Scientist: The target is the head-to-tail stopper: MVGPKFALLYTVTKIRPGTTVINDHGDETTTEEVTEEVAAAGWAEPSDVDKSAFTAPAHYEYALDLFADAGHIVVGDHVEVDGTRYKAIGRSNFDHGPFGWAPGLDVIKLGRSIG

The starting minibinder is: SPKISEKEAQKILAELAKKALSLQKKAEAGQKNSKDVLKEYIDFISEAEKKLPEYSPEMKESIREMKKEFEELLLNQ

Co-folded model of the target and the binder:
């Protein structure tokens, strides 16, 4: 059952690192980064409660929640939002709630590198 | 009314998505029933409409359409 849909008025950029391939000469090379535009309903800074409830991976600070079109961003993807690059460090979906509404959104927890 | 920035408008839209997903999470946990969740969310949308400026007719139309869809969903509960 699909109900109301959020307006996806914003776009963010998903970035996947290049991979190592063997070229026609047998040399090991690294392919270019692959980018994909992903529609989004928006983003917001997490609350202190949200931050305390989530254990970010080493070297990352949980910095932003992104409400993205479902199925396009996975944990480990790099995502550029409003000119800043983040790493997806968490993902949740609530399309299977009890009142028949499927928002079609993933909540992507975005981490900022700390170094 | 003073014109709000694009960044402020974006925050309002993001809070609408965040609130909906928070309420749906509570419904999944059995903490709120479906009618109460929908009523609370419709009220939240109404408050967001008051805060949204004359910034973007497209944005205002999207919010109005979304509110109508939630009102229809509530009627079907």
């Amino acid at each position: 059952m699909v109900g109301p849909k959020f307006a996806l008025l914003y776009t963010v950029t998903k970035i996947r690192p290049g991979t190592t391939v063997i070229n026609d000469h047998g040399d090991e090379t690294t392919t270019e980064e692959v980018t994909e535009e992903v529609a989004a309903a928006g983003w917001a800074e997490p609350s202190d409660v949200d931050k305390s409830a989530f254990t970010a991976p080493a070297h990352y600070e949980y910095a932003l929640d992104l409400f993205a079109d479902a199925g396009h961003i996975v944990v480990g993807d790099h995502v550029e939002v409003d000119g800043t690059r983040y790493k997806a460090i968490g993902r949740s979906n609530f399309d299977h709630g009890p009142f028949g509404w499927a928002p079609g959104l993933d909540v992507i927890k975005l981490g900022r590198s700390i170094g | 009314s003073p014109k709000i920035s694009e960044k402020e408008a974006q925050k309002i839209l993001a809070e609408l998505a965040k609130k909906a997903l928070s309420l749906q999470k509570k419904a999944e946990a059995g903490q709120k029933n479906s009618k109460d969740v929908l009523k609370e969310y419709i009220d939240f949308i109404s408050e967001a409409e008051k805060k949204l400026p004359e910034y973007s007719p497209e944005m205002k139309e999207s919010i109005r359409e979304m509110k109508k869809e939630f009102e229809e969903l509530l009627l079907n509960q």

Colleague: Nothing here comes from an assay; the structures and all effects on binding are computed predictions.

Scientist: Does Q10E/L13F in the binder reduce its affinity for the target?

Colleague: Yes, predicted affinity decreases. In binder helix 1, Q10 lies against target Y10 and W43 and hydrogen-bonds to the W43 backbone, while L13 grazes target L9, Y10 and A41. The mutant cannot be placed reliably. Glutamate lacks glutamine's hydrogen-bond donor, which may matter, but so may phenylalanine's bulk.

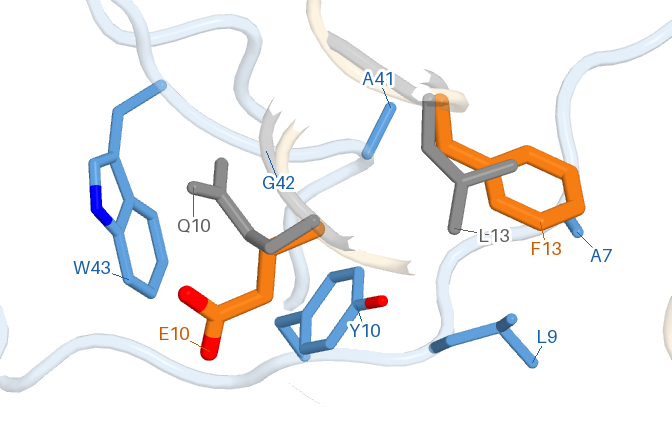
Binder Q10E/L13F near target Y10 and W43, with old side chains gray, new ones orange and target residues blue. Dashes in these pictures mark polar contacts in a single prediction; the description keeps to bonds found in a majority of the models.

Scientist: Is binding better after L21V, or not?

Colleague: Not better; it is predicted to be about unchanged. L21 in helix 1 nestles among target F67, F94, P103 and V107. The shorter valine keeps F94 and V107, which apparently suffices.

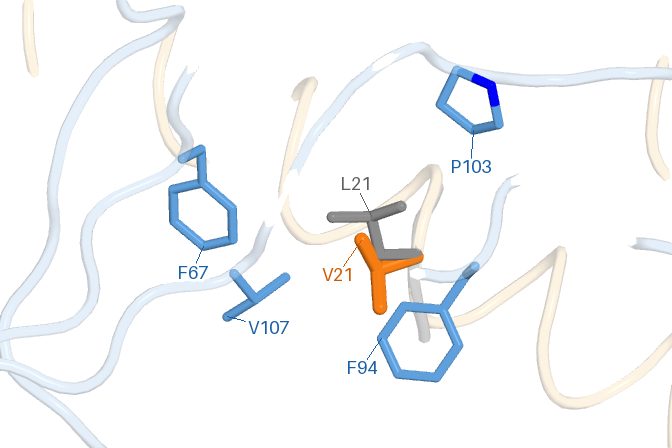
Binder L21V with target F67, F94, P103 and V107.

Scientist: Is A9G/E69D harmful or helpful?

Colleague: Neither, by prediction. Binder position 9 only brushes target Y10 either way, and in helix 3 aspartate preserves both glutamate's charge and its contact with target P4. Binder L21 loses target P103, and Q24 its hydrogen bond to target W101, at no evident cost.

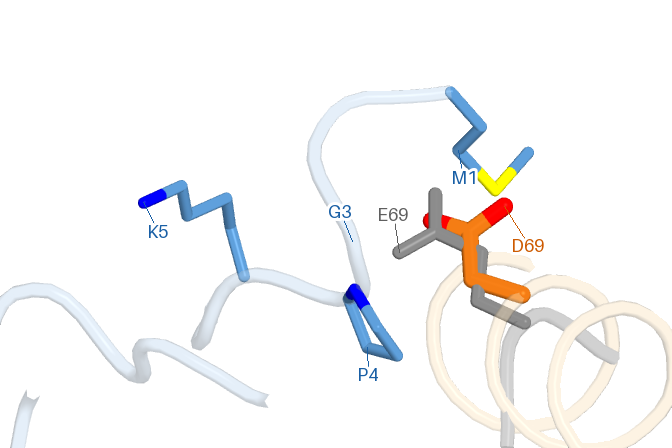
Binder E69D beside target G3, P4 and K5.

Scientist: True or false: L38F/E69R would outperform the parent, our best design so far.

Colleague: False, the two are expected to tie. Position 38 in helix 2 stays hydrophobic and against target F99. Binder position 69 still meets target P4 despite the charge reversal, suggesting that the sign of its charge matters little.

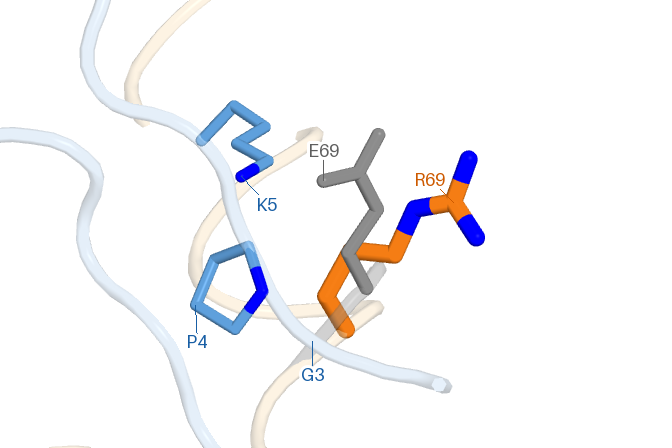
Binder E69R beside target G3, P4 and K5.

Scientist: Can you tell me whether A20Q/E28M improves or worsens binding?

Colleague: It worsens predicted binding. In helix 1, A20 sits against target F6 and W101, and E28 against target F94 and G97. No dependable complex emerges for the mutant. Glutamine may crowd the rings around alanine, though its effect cannot be separated from methionine's.

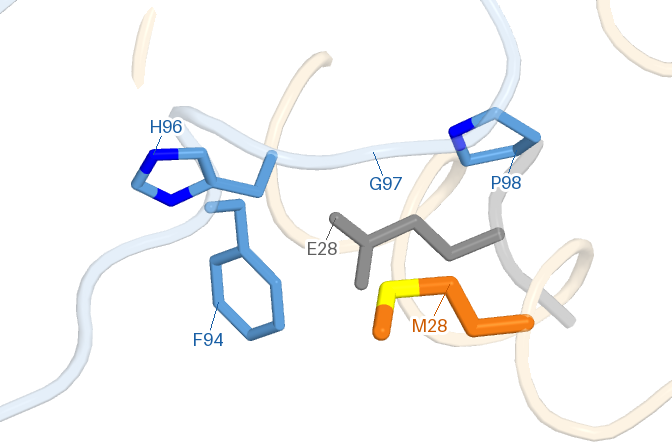
Binder E28M near target F94, H96, G97 and P98.

Scientist: Would A27S/E28R strengthen the binder's grip?

Colleague: No, modelled binding stays roughly where it is. Binder position 27 shifts from target P98 to F99, and position 28 trades target F94 and G97 for P98. This end of helix 1 seems able to meet the target loop in several ways.

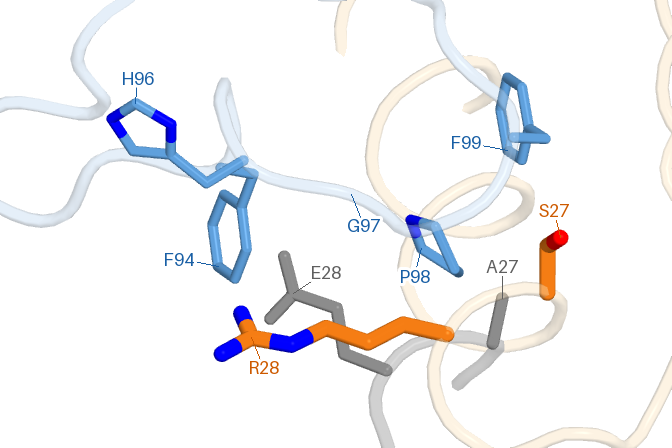
Binder A27S/E28R along target F94, G97, P98 and F99.

Scientist: Does A20F/L38Q reduce affinity?

Colleague: Yes, computed affinity drops, and the mutant's placement is uncertain. Phenylalanine may not fit where alanine meets target F6 and W101, and polar glutamine may suit target F99 less than leucine does. Either could be responsible.

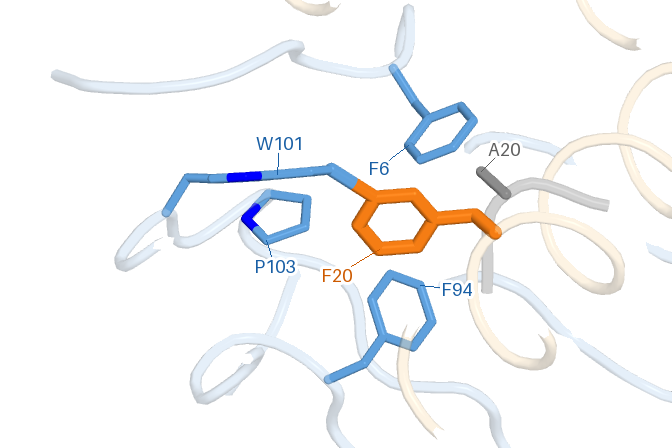
Binder A20F with target F6, F94, W101 and P103.

Scientist: Is binding better after A9S/E69L?

Colleague: No, it is predicted to be worse, with no trustworthy bound structure. In the parent, A9 skims target Y10 and E69 rests on target P4. Both positions tolerate other substitutions, so these contacts do not explain the loss.

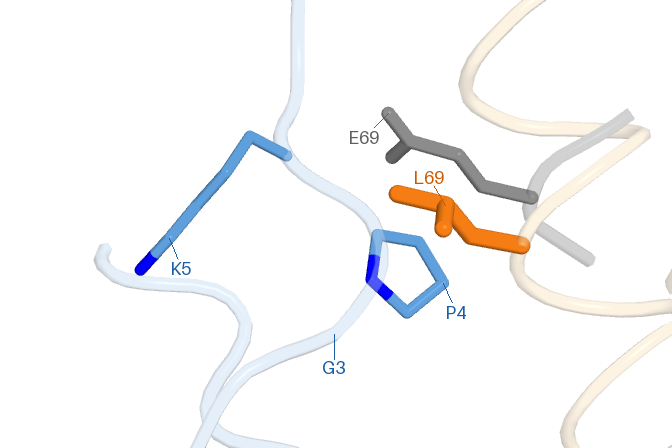
Binder E69L beside target G3, P4 and K5.

Scientist: Is A20G harmful or helpful?

Colleague: Helpful, with a large predicted gain, and this mutant becomes the parent. Alanine presses on target F6 and W101, whereas glycine only grazes W101. Glycine usually destabilizes a helix, but removing the methyl group may let helix 1 settle more comfortably against these bulky rings.

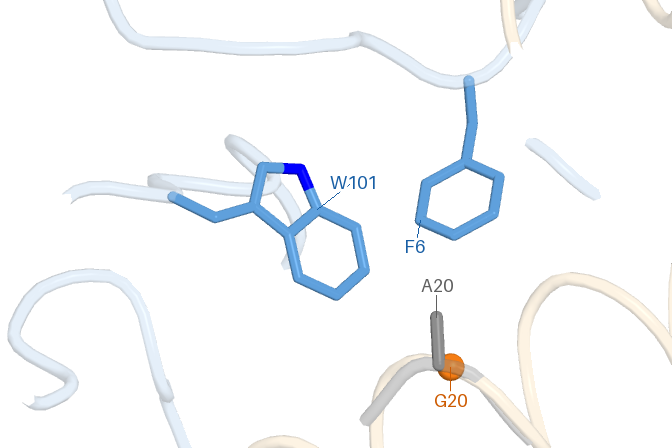
Binder A20G with target F6 and W101.

Scientist: True or false: K18M/K25F would outperform this new parent.

Colleague: False, it is expected to underperform badly. In the parent's helix 1, K18 hydrogen-bonds to the backbone of target E45 and leans on target F67, while K25 touches target F94. The mutant has no convincing binding arrangement. Methionine cannot donate that hydrogen bond, a plausible cost, although K25F may contribute.

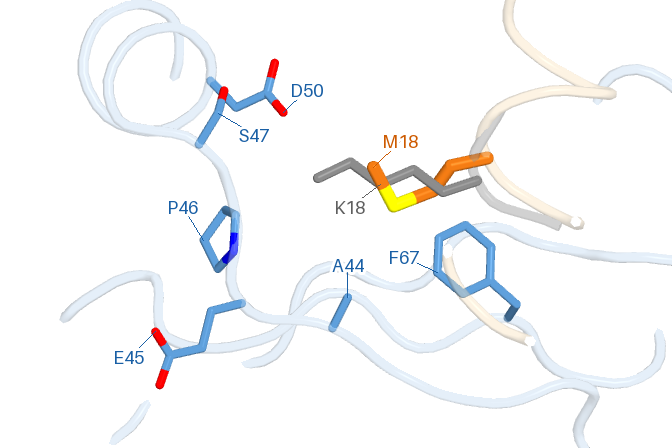
Binder K18M near target E45, D50 and F67.

Scientist: Does A14L/G20R improve or worsen binding?

Colleague: It greatly worsens predicted binding. A14 in helix 1 fits against the target strand at G42 and W43, and binder G20 lies by target W101. The new contacts cannot be established, but both substitutions add bulk where room is probably scarce.

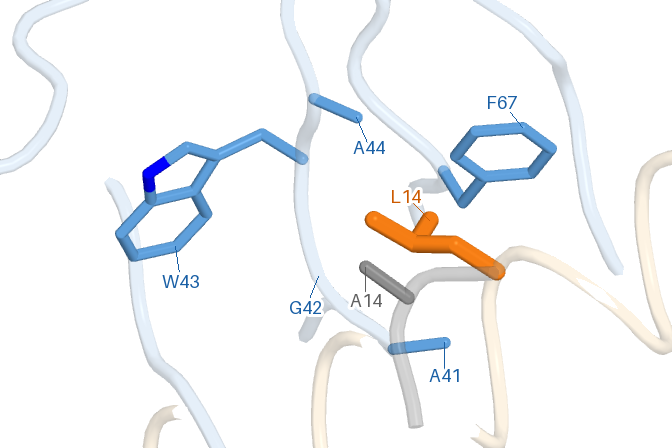
Binder A14L with target G42, W43 and F67.

Scientist: Would Q10M/G20T strengthen the grip?

Colleague: No, the modelled grip is far weaker, and the docking is unreliable. Methionine cannot reproduce glutamine's hydrogen bond to target W43, and threonine puts a branched side chain in glycine's spot near target W101. Both are suspects.

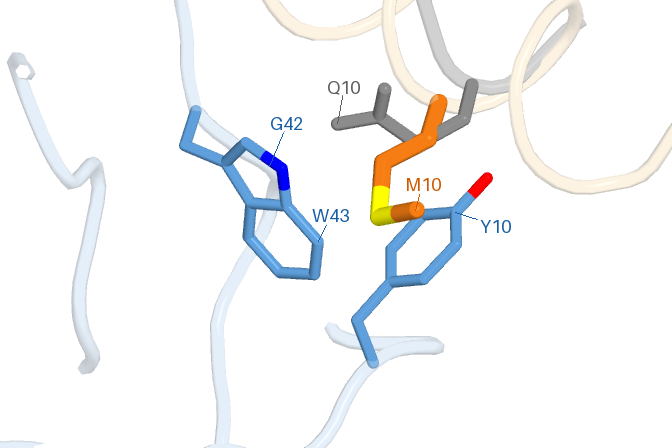
Binder Q10M beside target Y10, G42 and W43.

Scientist: Does K18M/L38I reduce affinity?

Colleague: Yes, predicted affinity falls sharply. Binder M18 keeps target F67 but loses the hydrogen bond to target E45, and binder I38 no longer holds target F99. Binder Q24 and E28 gain contacts along the target loop, apparently without compensating. Both mutants carrying K18M fare badly, which suggests a need for a donor or positive charge there, though neither isolates it.

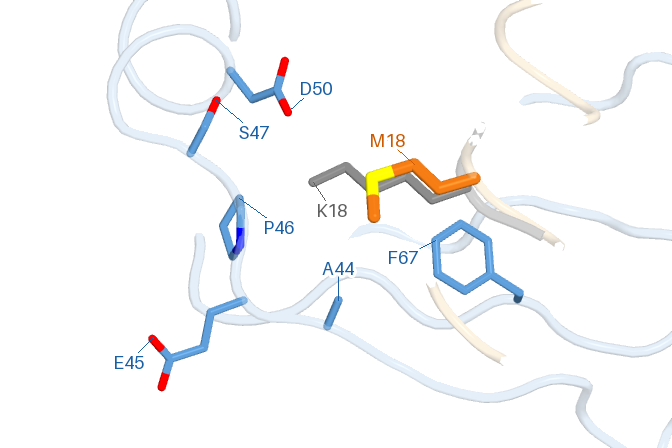
Binder K18M with target A44, E45, D50 and F67.

Scientist: Is binding better after K18R/F70M, or not?

Colleague: Better, yes, in the prediction, and both substitutions carry forward. Binder R18 keeps target E45 and F67, adds a hydrogen bond to the backbone of target A44, and forms salt bridges with target D50 and D65. Arginine's broad, charged tip can serve several partners at once. In helix 3, M70 meets target P4 and W101 as phenylalanine does, while binder A14 gains target F67 and binder Y41 gains target W101. The arginine network is a plausible explanation, but the gain belongs to the pair.

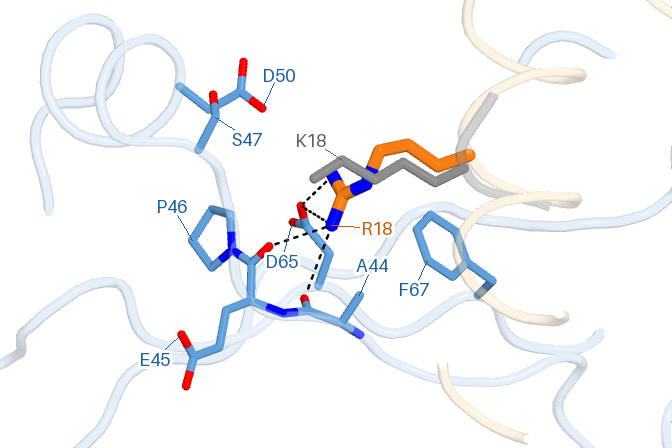
Binder K18R among target A44, E45, D50, D65 and F67.

Scientist: Is M59A/S62A harmful or helpful?

Colleague: Helpful, according to the prediction, so this becomes the parent. In helix 3, position 59 goes from resting on target L9 to brushing it, and position 62, already skimming target A7, now skims L9 too. Binder M66 gains target K5 and binder L73 gains target P4, though binder E28 loses backbone hydrogen bonds with target H96 and G97. Smaller side chains may let helix 3 seat better.

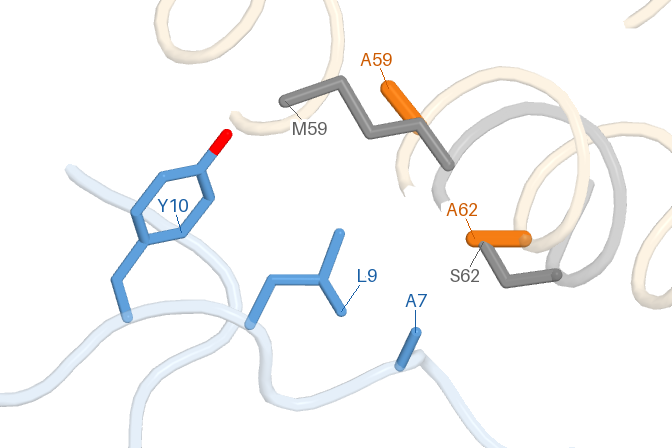
Binder M59A/S62A near target A7, L9 and Y10.

Scientist: True or false: L13D/L73D would outperform the parent.

Colleague: False, it is predicted to fall far short. Binder D13 stays against target Y10 and even adds a hydrogen bond to it. But in helix 3, D73 gives up leucine's contacts with target P4, F99 and W101, and binder Y41, E69 and M70 also lose contacts in that region. A carboxylate probably suits this hydrophobic patch poorly, though L13D may share the blame.

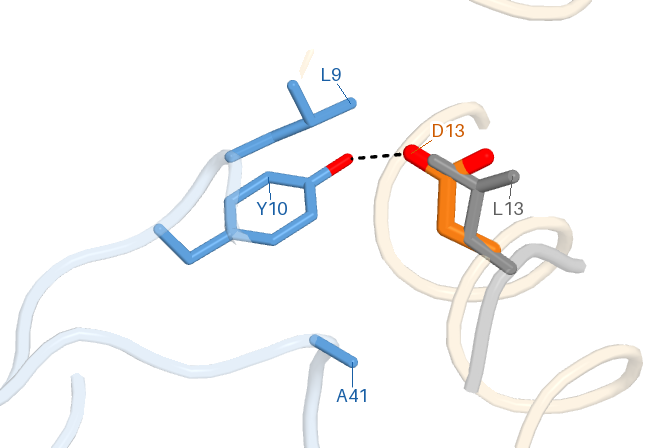
Binder L13D beside target L9, Y10 and A41.

Scientist: Can you tell me whether L16I improves or worsens binding?

Colleague: Neither; the computed effect looks neutral. Both isomers make only glancing contact from helix 1 with target F6, so little changes.

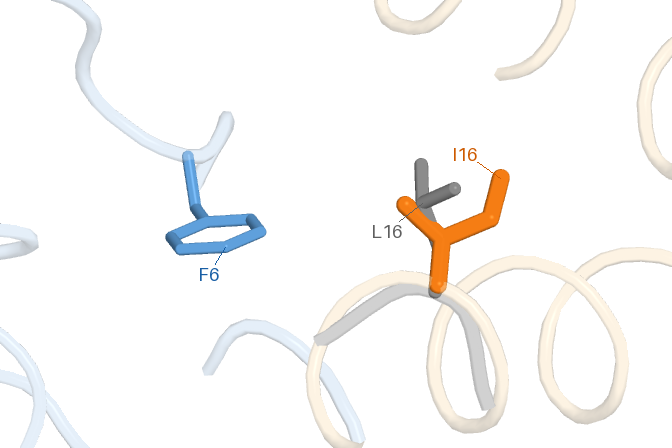
Binder L16I beside target F6.

Scientist: Would L13P/R18K strengthen the grip?

Colleague: No, it is expected to weaken it greatly. Binder K18 keeps target F67 but loses arginine's backbone hydrogen bonds and salt bridges. Binder P13 scarcely reaches target Y10, where leucine sits firmly. Proline may also distort helix 1, which would fit binder Q10 losing its hydrogen bond to target W43.

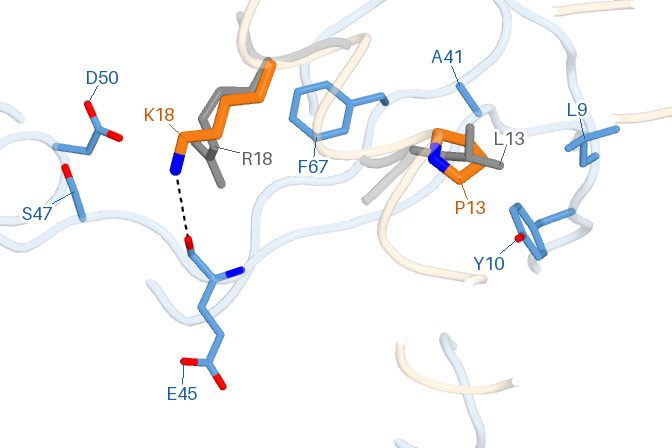
Binder L13P/R18K with target Y10, E45, D50 and F67.

Scientist: Which design is best overall?

Colleague: The one carrying K18R/A20G/M59A/S62A/F70M. It is predicted to bind far better than the start, with a confidently modelled interface: SPKISEKEAQKILAELARKGLSLQKKAEAGQKNSKDVLKEYIDFISEAEKKLPEYSPEAKEAIREMKKEMEELLLNQ

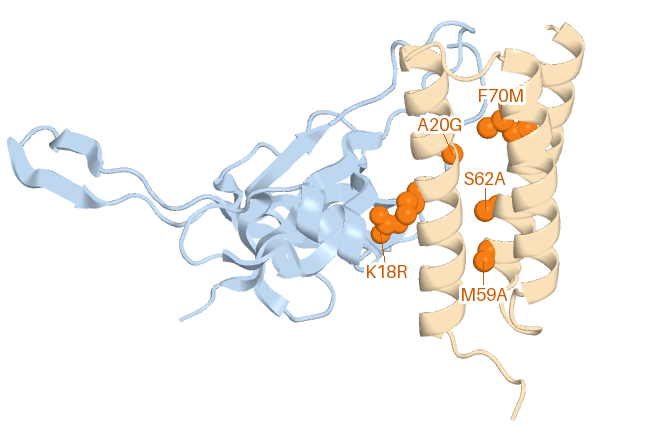
The final complex, with the target pale blue, the binder pale orange and side chains that differ from the start as orange spheres.

Scientist: What does this target want from a binder?

Colleague: The predictions favor small residues where helix 1 faces the target's rings: glycine at 20 near target W101, the only gain traced to a single substitution, and probably alanine at 14. They favor hydrogen-bond donors aimed at the target backbone, with binder Q10 reaching W43, the unvaried Q24 reaching F94 and W101, and R18 reaching A44 and E45 while pairing with target D50 and D65.

They also favor hydrophobic cover, with binder L21 on target F67 and F94, and binder L38, M70 and L73 over the target patch of P4, F99 and W101. Alanines at binder 59 and 62 help as a pair, while positions 16, 21, 27, 28 and 69 accept some variation. Although the evidence comes from paired substitutions, the predictions argue against bulk at binder 14 or 20, losing the donors at 10 or 18, proline within helix 1, and polar or charged side chains at 38 or 73.